A tyrosine on one helix of the oxygen-regulated invasion protein OrgB makes a good landmark for our site, because it offers a binder both an aromatic face and a hydroxyl for hydrogen bonding. OrgB is our target, and we follow a series of variants of a 65-residue, three-helix minibinder against it. Every structure and outcome here is computed, and none has been measured in an experiment.

Here is the target: MLRDAEQQAESLRQHGYQAGYQQGILDALQHVAAYLAASQAMAWHWKEQLDKHARAMLAAAVEHPDTLLLVIDEWLRGQKRADATLQLTLPKSARAHKARLMALLAEHWPSSIQLDYHSEPHCIMRCGDQLAEFAPELYVEPASRQLQQCLDELPKDCRNISDQALRNWIAQWEQQVSRIAVMEPIRD

And here is the starting binder: SSERDRQTETKIFIMVALKNLELSLDEEKDKEIKEYVRKVIAYLVENDEDFARRYRKLEEMIRER

Backbone model:
């Protein structure tokens, strides 16, 4: 609970594009839910629970091994010179996914592959004079804003959901995220 | 990395989040919200060729488990 540090942020009425990724995801979900349900009555308690838990959901997605593998796959698709050595430096946590990573690499890269691990959280990809870095912690806030934009653009017929279904989902979400919060850190 | 790379990586992150959410919802108890999430994914697949390609790849990866 922040008691004294919120002078400007609170006075800006939660103009949340800088307030962090939690607020962005909750705003997107809240906006679509409120629009579809035509409900003004979402309790402040439920909004607070959604704010608290959206970060955990997105942090889990950022840390998900499929995210890393898809980012590498996408970068490899942009490389036109398959005759150079591919150098990957990955976080130590990616060791558990080595077999899947090597299978992915075999689809796109017939030449030499050098795979290293480091203690930092980011991924470094190098091919010839091309270099790319993927630092997953930097994407939580941009992903929140893009998801919000996507949800705002949905056609009207995609917005039909009842108040009861929404309330049921919010209740399940709170229970699920509470279990995640008790488990060991997702961020690590 | 370039701004295009950042946008691409952000879109992949969103796709994984949406799919994991869809998979966590029960077909019977969560029918309405699960269908809503599927419609969001379908909209993105229909309106973004790169999303459609990446989504097929993600589904293949999930099936391999």
């Amino acid at each position: 609970m922040l008691r004294d540090a919120e002078q400007q942020a609170e006075s800006l009425r939660q103009h949340g594009y800088q307030a962090g990724y939690q607020q962005g995801i909750l705003d997107a979900l809240q906006h679509v839910a409120a629009y579809l349900a035509a409900s003004q009555a979402m309790a402040w308690h439920w909004k607070e629970q959604l704010d608290k838990h959206a970060r955990a959901m997105l942090a889990a997605a950022v840390e998900h091994p499929d995210t890393l593998l898809l980012v590498i796959d996408e970068w490899l698709r942009g490389q036109k010179r398959a005759d150079a050595t591919l150098q990957l430096t990955l976080p130590k946590s990616a060791r558990a996914h080595k077999a899947r990573l090597m299978a992915l690499l075999a689809e796109h890269w017939p030449s030499s592959i050098q795979l290293d691990y480091h203690s930092e959280p980011h991924c470094i990809m190098r091919c010839g004079d091309q270099l790319a870095e993927f630092a997953p912690e930097l994407y939580v806030e941009p992903a929140s804003r893009q998801l919000q934009q996507c949800l705002d653009e949905l056609p009207k017929d995609c917005r039909n959901i009842s108040d009861q279904a929404l309330r049921n989902w919010i209740a399940q979400w709170e229970q699920q995220v509470s279990r995640i919060a008790v488990m060991e850190p997702i961020r690590d | 990395s370039s701004e295009r790379d950042r946008q691409t990586e952000t879109k992949i992150f969103i796709m994984v989040a949406l799919k994991n959410l869809e998979l966590s919802l029960d077909e019977e108890k969560d029918k309405e919200i699960k269908e809503y999430v599927r419609k969001v994914i379908a909209y993105l697949v229909e309106n973004d060729e790169d999303f459609a390609r990446r989504y097929r790849k993600l589904e293949e990866m999930i099936r391999e488990r």

The binder's first helix lies across the middle of the site, meeting our landmark, Tyr139, and the target's Val71, Phe134 and Ala143. Its second helix reaches the stretch around target Leu154, and its third faces target Leu70 and the charged residues nearby. We compare each mutant with the running best, which for now is the starting design.

We begin in the first helix with E9F, which is a better predicted binder. The original glutamate lies against the target's Val71, Phe134 and Tyr139 and hydrogen-bonds to that tyrosine. Phenylalanine gives up the bond, keeps those neighbors and reaches target Met125, while binder Arg54 settles against target Glu74. A ring probably suits these largely nonpolar surroundings better than a charge does. We carry E9F forward.

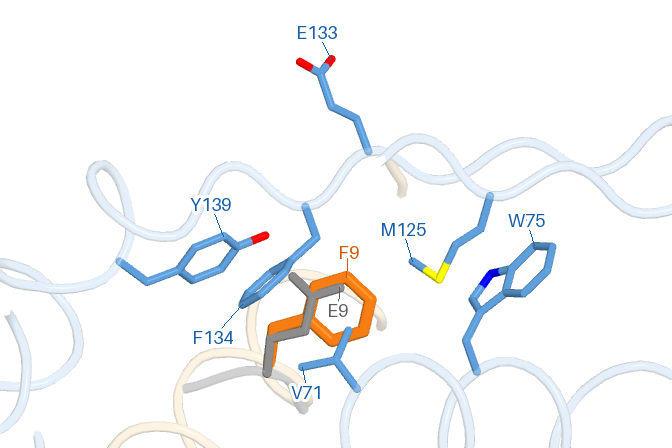
E9F, with the old side chain in gray, the new one in orange, and target residues including Val71, Met125, Phe134 and Tyr139 in blue. Here and below, any dashes link polar atoms that lie close in one sampled model; the text counts only contacts that most of the models share.

One turn along, F13T sends computed binding sharply up. The phenylalanine here touches the target's Ala61, Thr67, Phe134, Pro136 and Tyr139, whereas threonine sits against Val62 and Ala143. So a longer list of contacts need not mean a better fit. Space may be tight here, with a small side chain letting the helix seat more comfortably. F13T joins the running best.

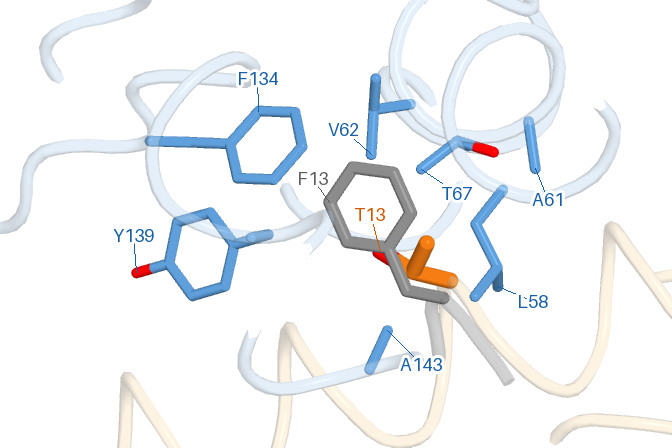
F13T among target residues Ala61, Val62, Thr67, Phe134, Tyr139 and Ala143.

Over in the third helix, L58N scores below the running best. Leucine rests on the target's Asp66 and Leu70. Asparagine stays against Leu70 and hydrogen-bonds to Asp66; meanwhile binder Met61 loses Asp66 and binder Lys57 picks up target Asp73. The new bond apparently does not repay the loss of nonpolar surface, so we keep leucine.

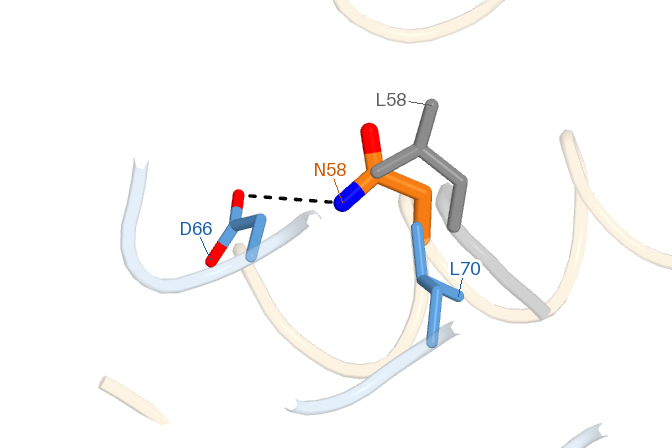
L58N beside the target's Asp66 and Leu70.

In the second helix, Y36Q is predicted to destabilize the complex. Tyrosine lies along the target's Cys158, Arg159 and Ile161. Glutamine touches Asn160 and Ile161 and hydrogen-bonds to the target backbone at Cys158 and Asn160. The broad ring may be worth more than bonds that water could supply equally well, and tyrosine stays.

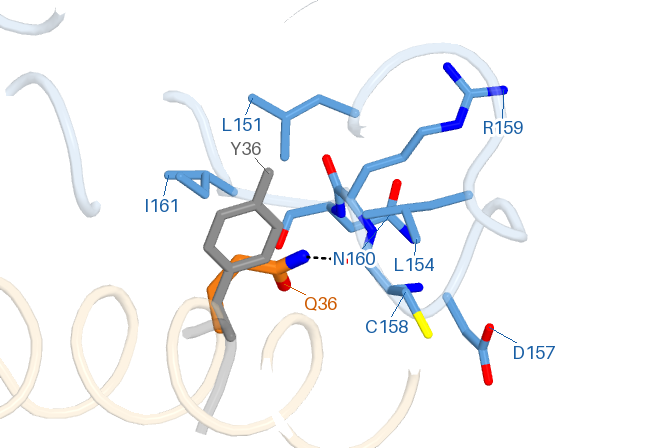
Y36Q with the target's Cys158, Arg159, Asn160 and Ile161.

Back in the first helix, T13M gives a poorer predicted binder. Methionine keeps threonine's contact with target Val62 but trades Ala143 for Phe134, Tyr139 and Val140, and binder Thr10 comes away from target Pro142. Both methionine and phenylalanine rank below threonine, which supports our reading that this spot has little room.

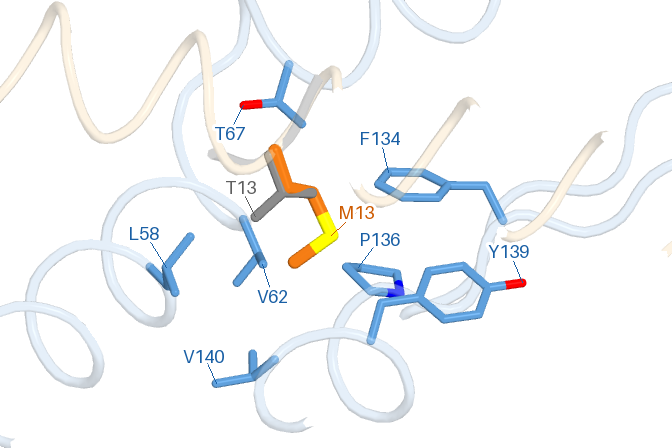
T13M with target residues Val62, Phe134, Tyr139 and Val140.

Farther down that helix, L21Y is expected to enhance affinity. Leucine touches only Met57 of the target, while tyrosine holds that contact and extends to Leu50. Binder Glu32 also comes up against target Trp46. The longer aromatic side chain plausibly covers nonpolar surface that leucine cannot reach. The running best now carries E9F, F13T and L21Y.

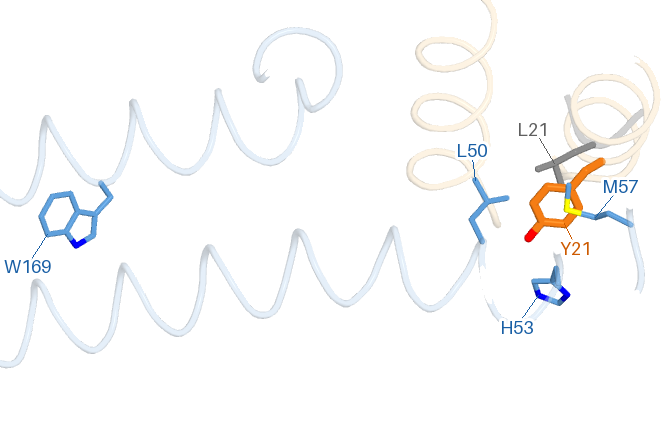
L21Y near the target's Leu50, His53, Met57 and Trp169.

The next mutant, E32A in the second helix, leaves computed binding about where it is. Alanine touches target Trp46 just as glutamate does, which suggests that the acidic group contributes little. We stay with glutamate.

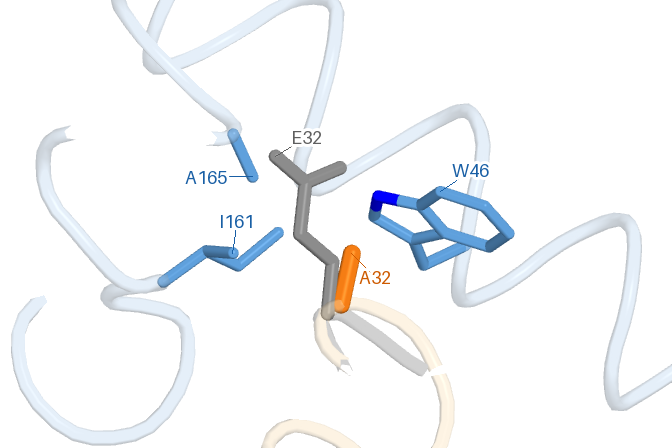
E32A alongside target residues Trp46, Ile161 and Ala165.

With V16Y, in the first helix, computed binding goes down steeply. Valine nestles among the target's Ala61, His64 and Thr67. Tyrosine keeps Ala61 and His64, even hydrogen-bonding to the histidine, but exchanges Thr67 for Asp66. Elsewhere, binder Leu58 loses target Asp66 and binder Arg6 gains target Tyr139. The ring is probably too large for valine's niche and disturbs the packing around it, so valine remains.

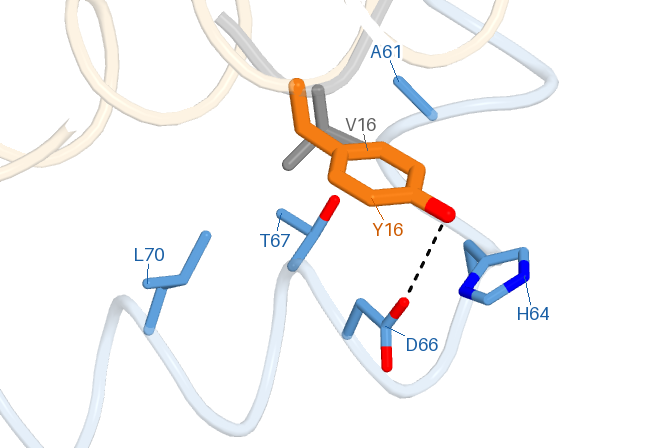
V16Y with the target's Ala61, His64, Asp66 and Thr67.

Now take F9L, which scores far below the running best. Leucine still touches the target's Val71, Phe134 and Tyr139, but it misses Met125, and binder Arg54 no longer rests against target Glu74. Being hydrophobic is evidently not enough here, and the pocket seems to prefer the size and flat shape of a ring. We keep phenylalanine.

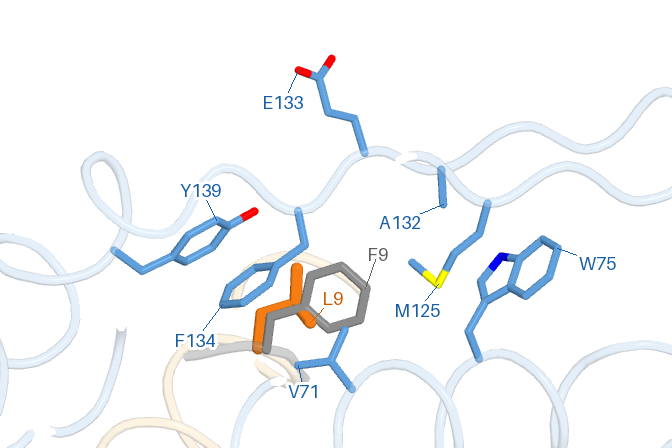
F9L amid target residues Val71, Met125, Phe134 and Tyr139.

Another first-helix change, L18K, is expected to reduce affinity greatly. Leucine contacts target Leu147. The lysine mutant cannot be placed on the target with any confidence, so we have no new contacts to interpret. The cost of putting a charge into a leucine-to-leucine contact is a reasonable guess, and Leu18 stays in the binder.

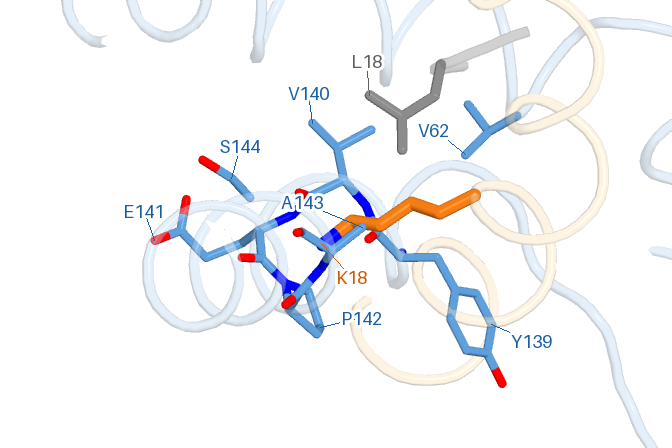
L18K, with the mutant laid onto the earlier design's pose, shown with target residues including Val62, Tyr139, Pro142 and Ala143.

The mutant E32D scores about level with the running best. The shorter acid touches target Trp46 as glutamate does. With alanine, aspartate and glutamate all comparable, this position looks tolerant, and we leave it alone.

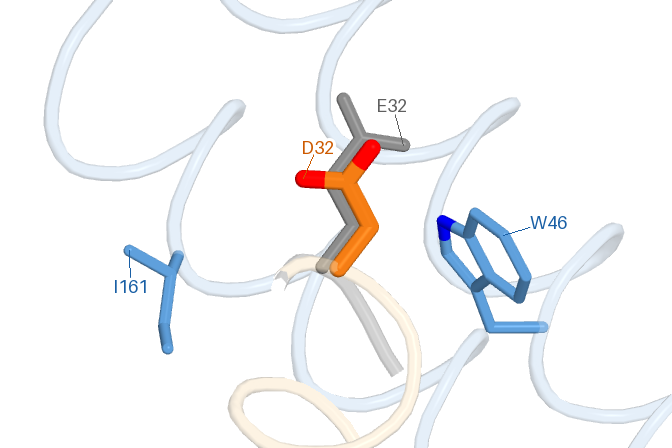
E32D next to the target's Trp46 and Ile161.

Near the start of the binder, D5K is predicted to destabilize the complex severely. Aspartate only grazes the target's Trp75 and Ala132. Lysine makes fuller contact with Ala132, while binder Phe9 loses target Met125 and binder Val16 gains target Asp66. These small shifts do not readily explain so large a drop. Acidic residues often stabilize the beginning of a helix, so the binder's own fold could be involved. Aspartate is retained.

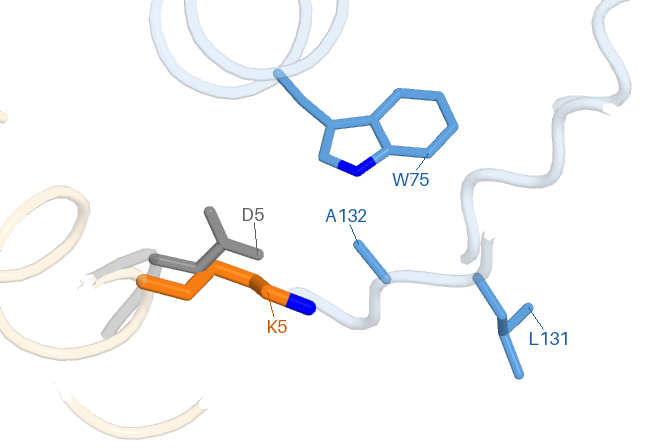
D5K with target residues Trp75, Leu131 and Ala132.

In the third helix, R53E makes a much poorer predicted binder. Arginine forms a salt bridge with target Glu74, although it also lies against the like-charged Arg77. Glutamate pairs with Arg77 instead. But binder Arg54 now sits close to that target arginine, and binder Ile12 loses touch with target Glu74. The arrangement around Glu74 seems to matter more than the replacement bridge, so we keep arginine.

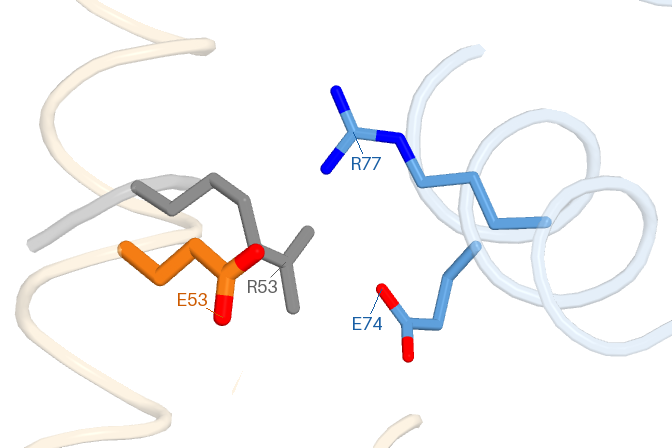
R53E facing the target's Glu74 and Arg77.

At the binder's tail, R65M has essentially no effect on predicted affinity. Methionine gives up arginine's salt bridge to target Asp66 and keeps the contact with target Arg100. A bridge made from an exposed, probably mobile chain end may be worth little. The running best is unchanged.

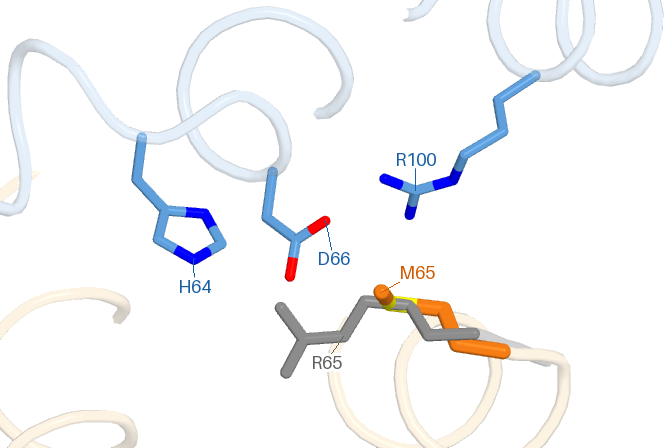
R65M near target residues His64, Asp66 and Arg100.

With K57F, in the third helix, computed binding goes down. Lysine lies against target Leu70 and forms a salt bridge with Glu107. Phenylalanine keeps Leu70 and adds the target's Asp73 and Leu104, but the bridge is gone, as is the contact between binder Arg53 and target Arg77. We keep lysine, which probably suits this spot by offering both a nonpolar stem and a charged tip.

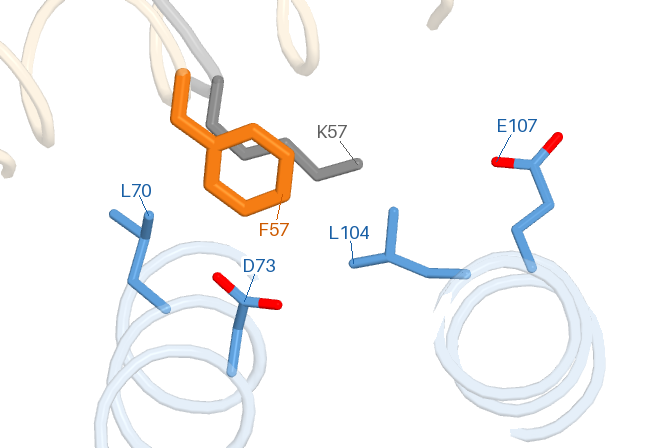
K57F with the target's Leu70, Asp73, Leu104 and Glu107.

Returning to the first helix, F9Y is about as good a predicted binder as the running best. Tyrosine touches the target's Val71, Phe134 and Tyr139 and, like leucine, misses Met125. That makes the Met125 contact an unlikely explanation for leucine's result and points to the aromatic ring itself. Phenylalanine stays.

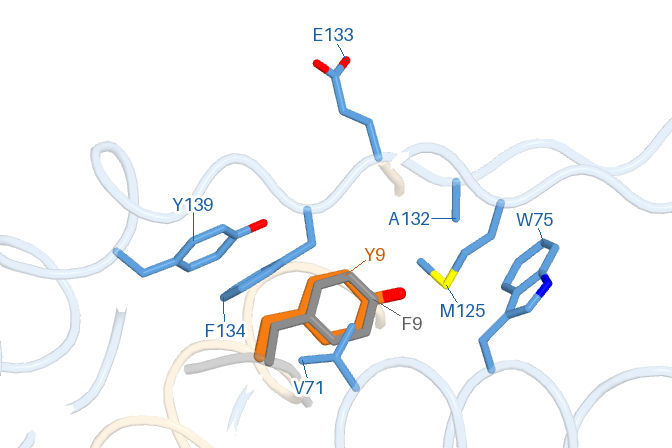
F9Y surrounded by target residues Val71, Met125, Phe134 and Tyr139.

The third-helix change L58E is expected to reduce affinity by a wide margin. Glutamate touches the target's Asp66 and Leu70 as leucine does, but it brings a negative charge up to that aspartate. Binder Glu64 also ends up near the like-charged target Glu107, and binder Arg6 gains target Tyr139. Repulsion would explain why this mutant suffers a larger drop than the neutral asparagine. Leucine remains.

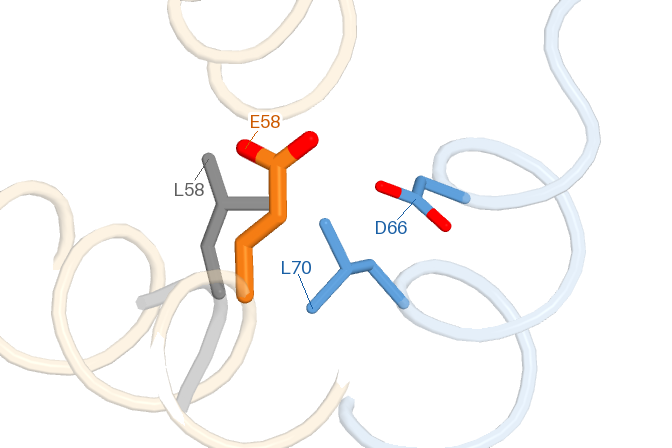
L58E against target residues Asp66 and Leu70.

The best design of the series therefore combines E9F, F13T and L21Y. It is a far better predicted binder than the start, and its interface is modelled with confidence.

Here is its sequence: SSERDRQTFTKITIMVALKNYELSLDEEKDKEIKEYVRKVIAYLVENDEDFARRYRKLEEMIRER

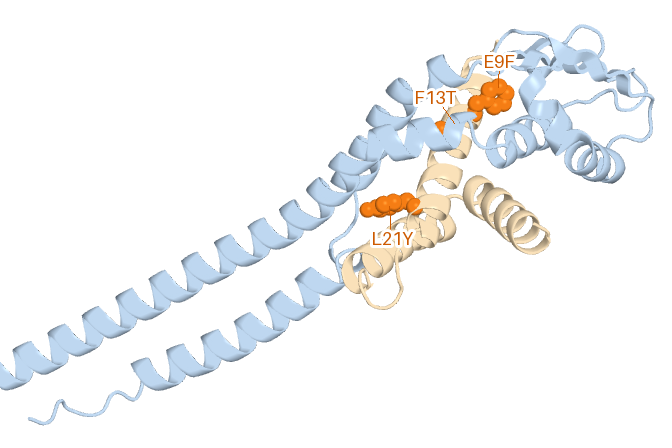
The whole final complex, with the target in pale blue, the binder in pale orange, and the side chains changed by E9F, F13T and L21Y as orange spheres.

So what does OrgB want from a binder? The predictions favor a mostly nonpolar first helix with each side chain sized to its place. Binder position 9 takes an aromatic ring, phenylalanine or tyrosine, against the target's Val71, Phe134 and Tyr139. Positions 13 and 16 do best with compact residues, threonine and valine, while leucine at 18 meets target Leu147 and tyrosine at 21 reaches target Leu50 and Met57. On the second helix, tyrosine is preferred to glutamine at 36.

Along the third helix, the predictions favor arginine at 53 for target Glu74, lysine at 57 for target Glu107, and leucine at 58 over target Leu70. Binder positions 32 and 65 tolerate the changes tried. The things to avoid, by these computations, are glutamate or leucine at 9, bulk at 13 or 16, lysine at 5 or 18, and an acid at 53 or 58. And be wary of giving up a well-fitted nonpolar or aromatic side chain for a new hydrogen bond, a trade that lowers predicted binding at 16, 36 and 58 alike.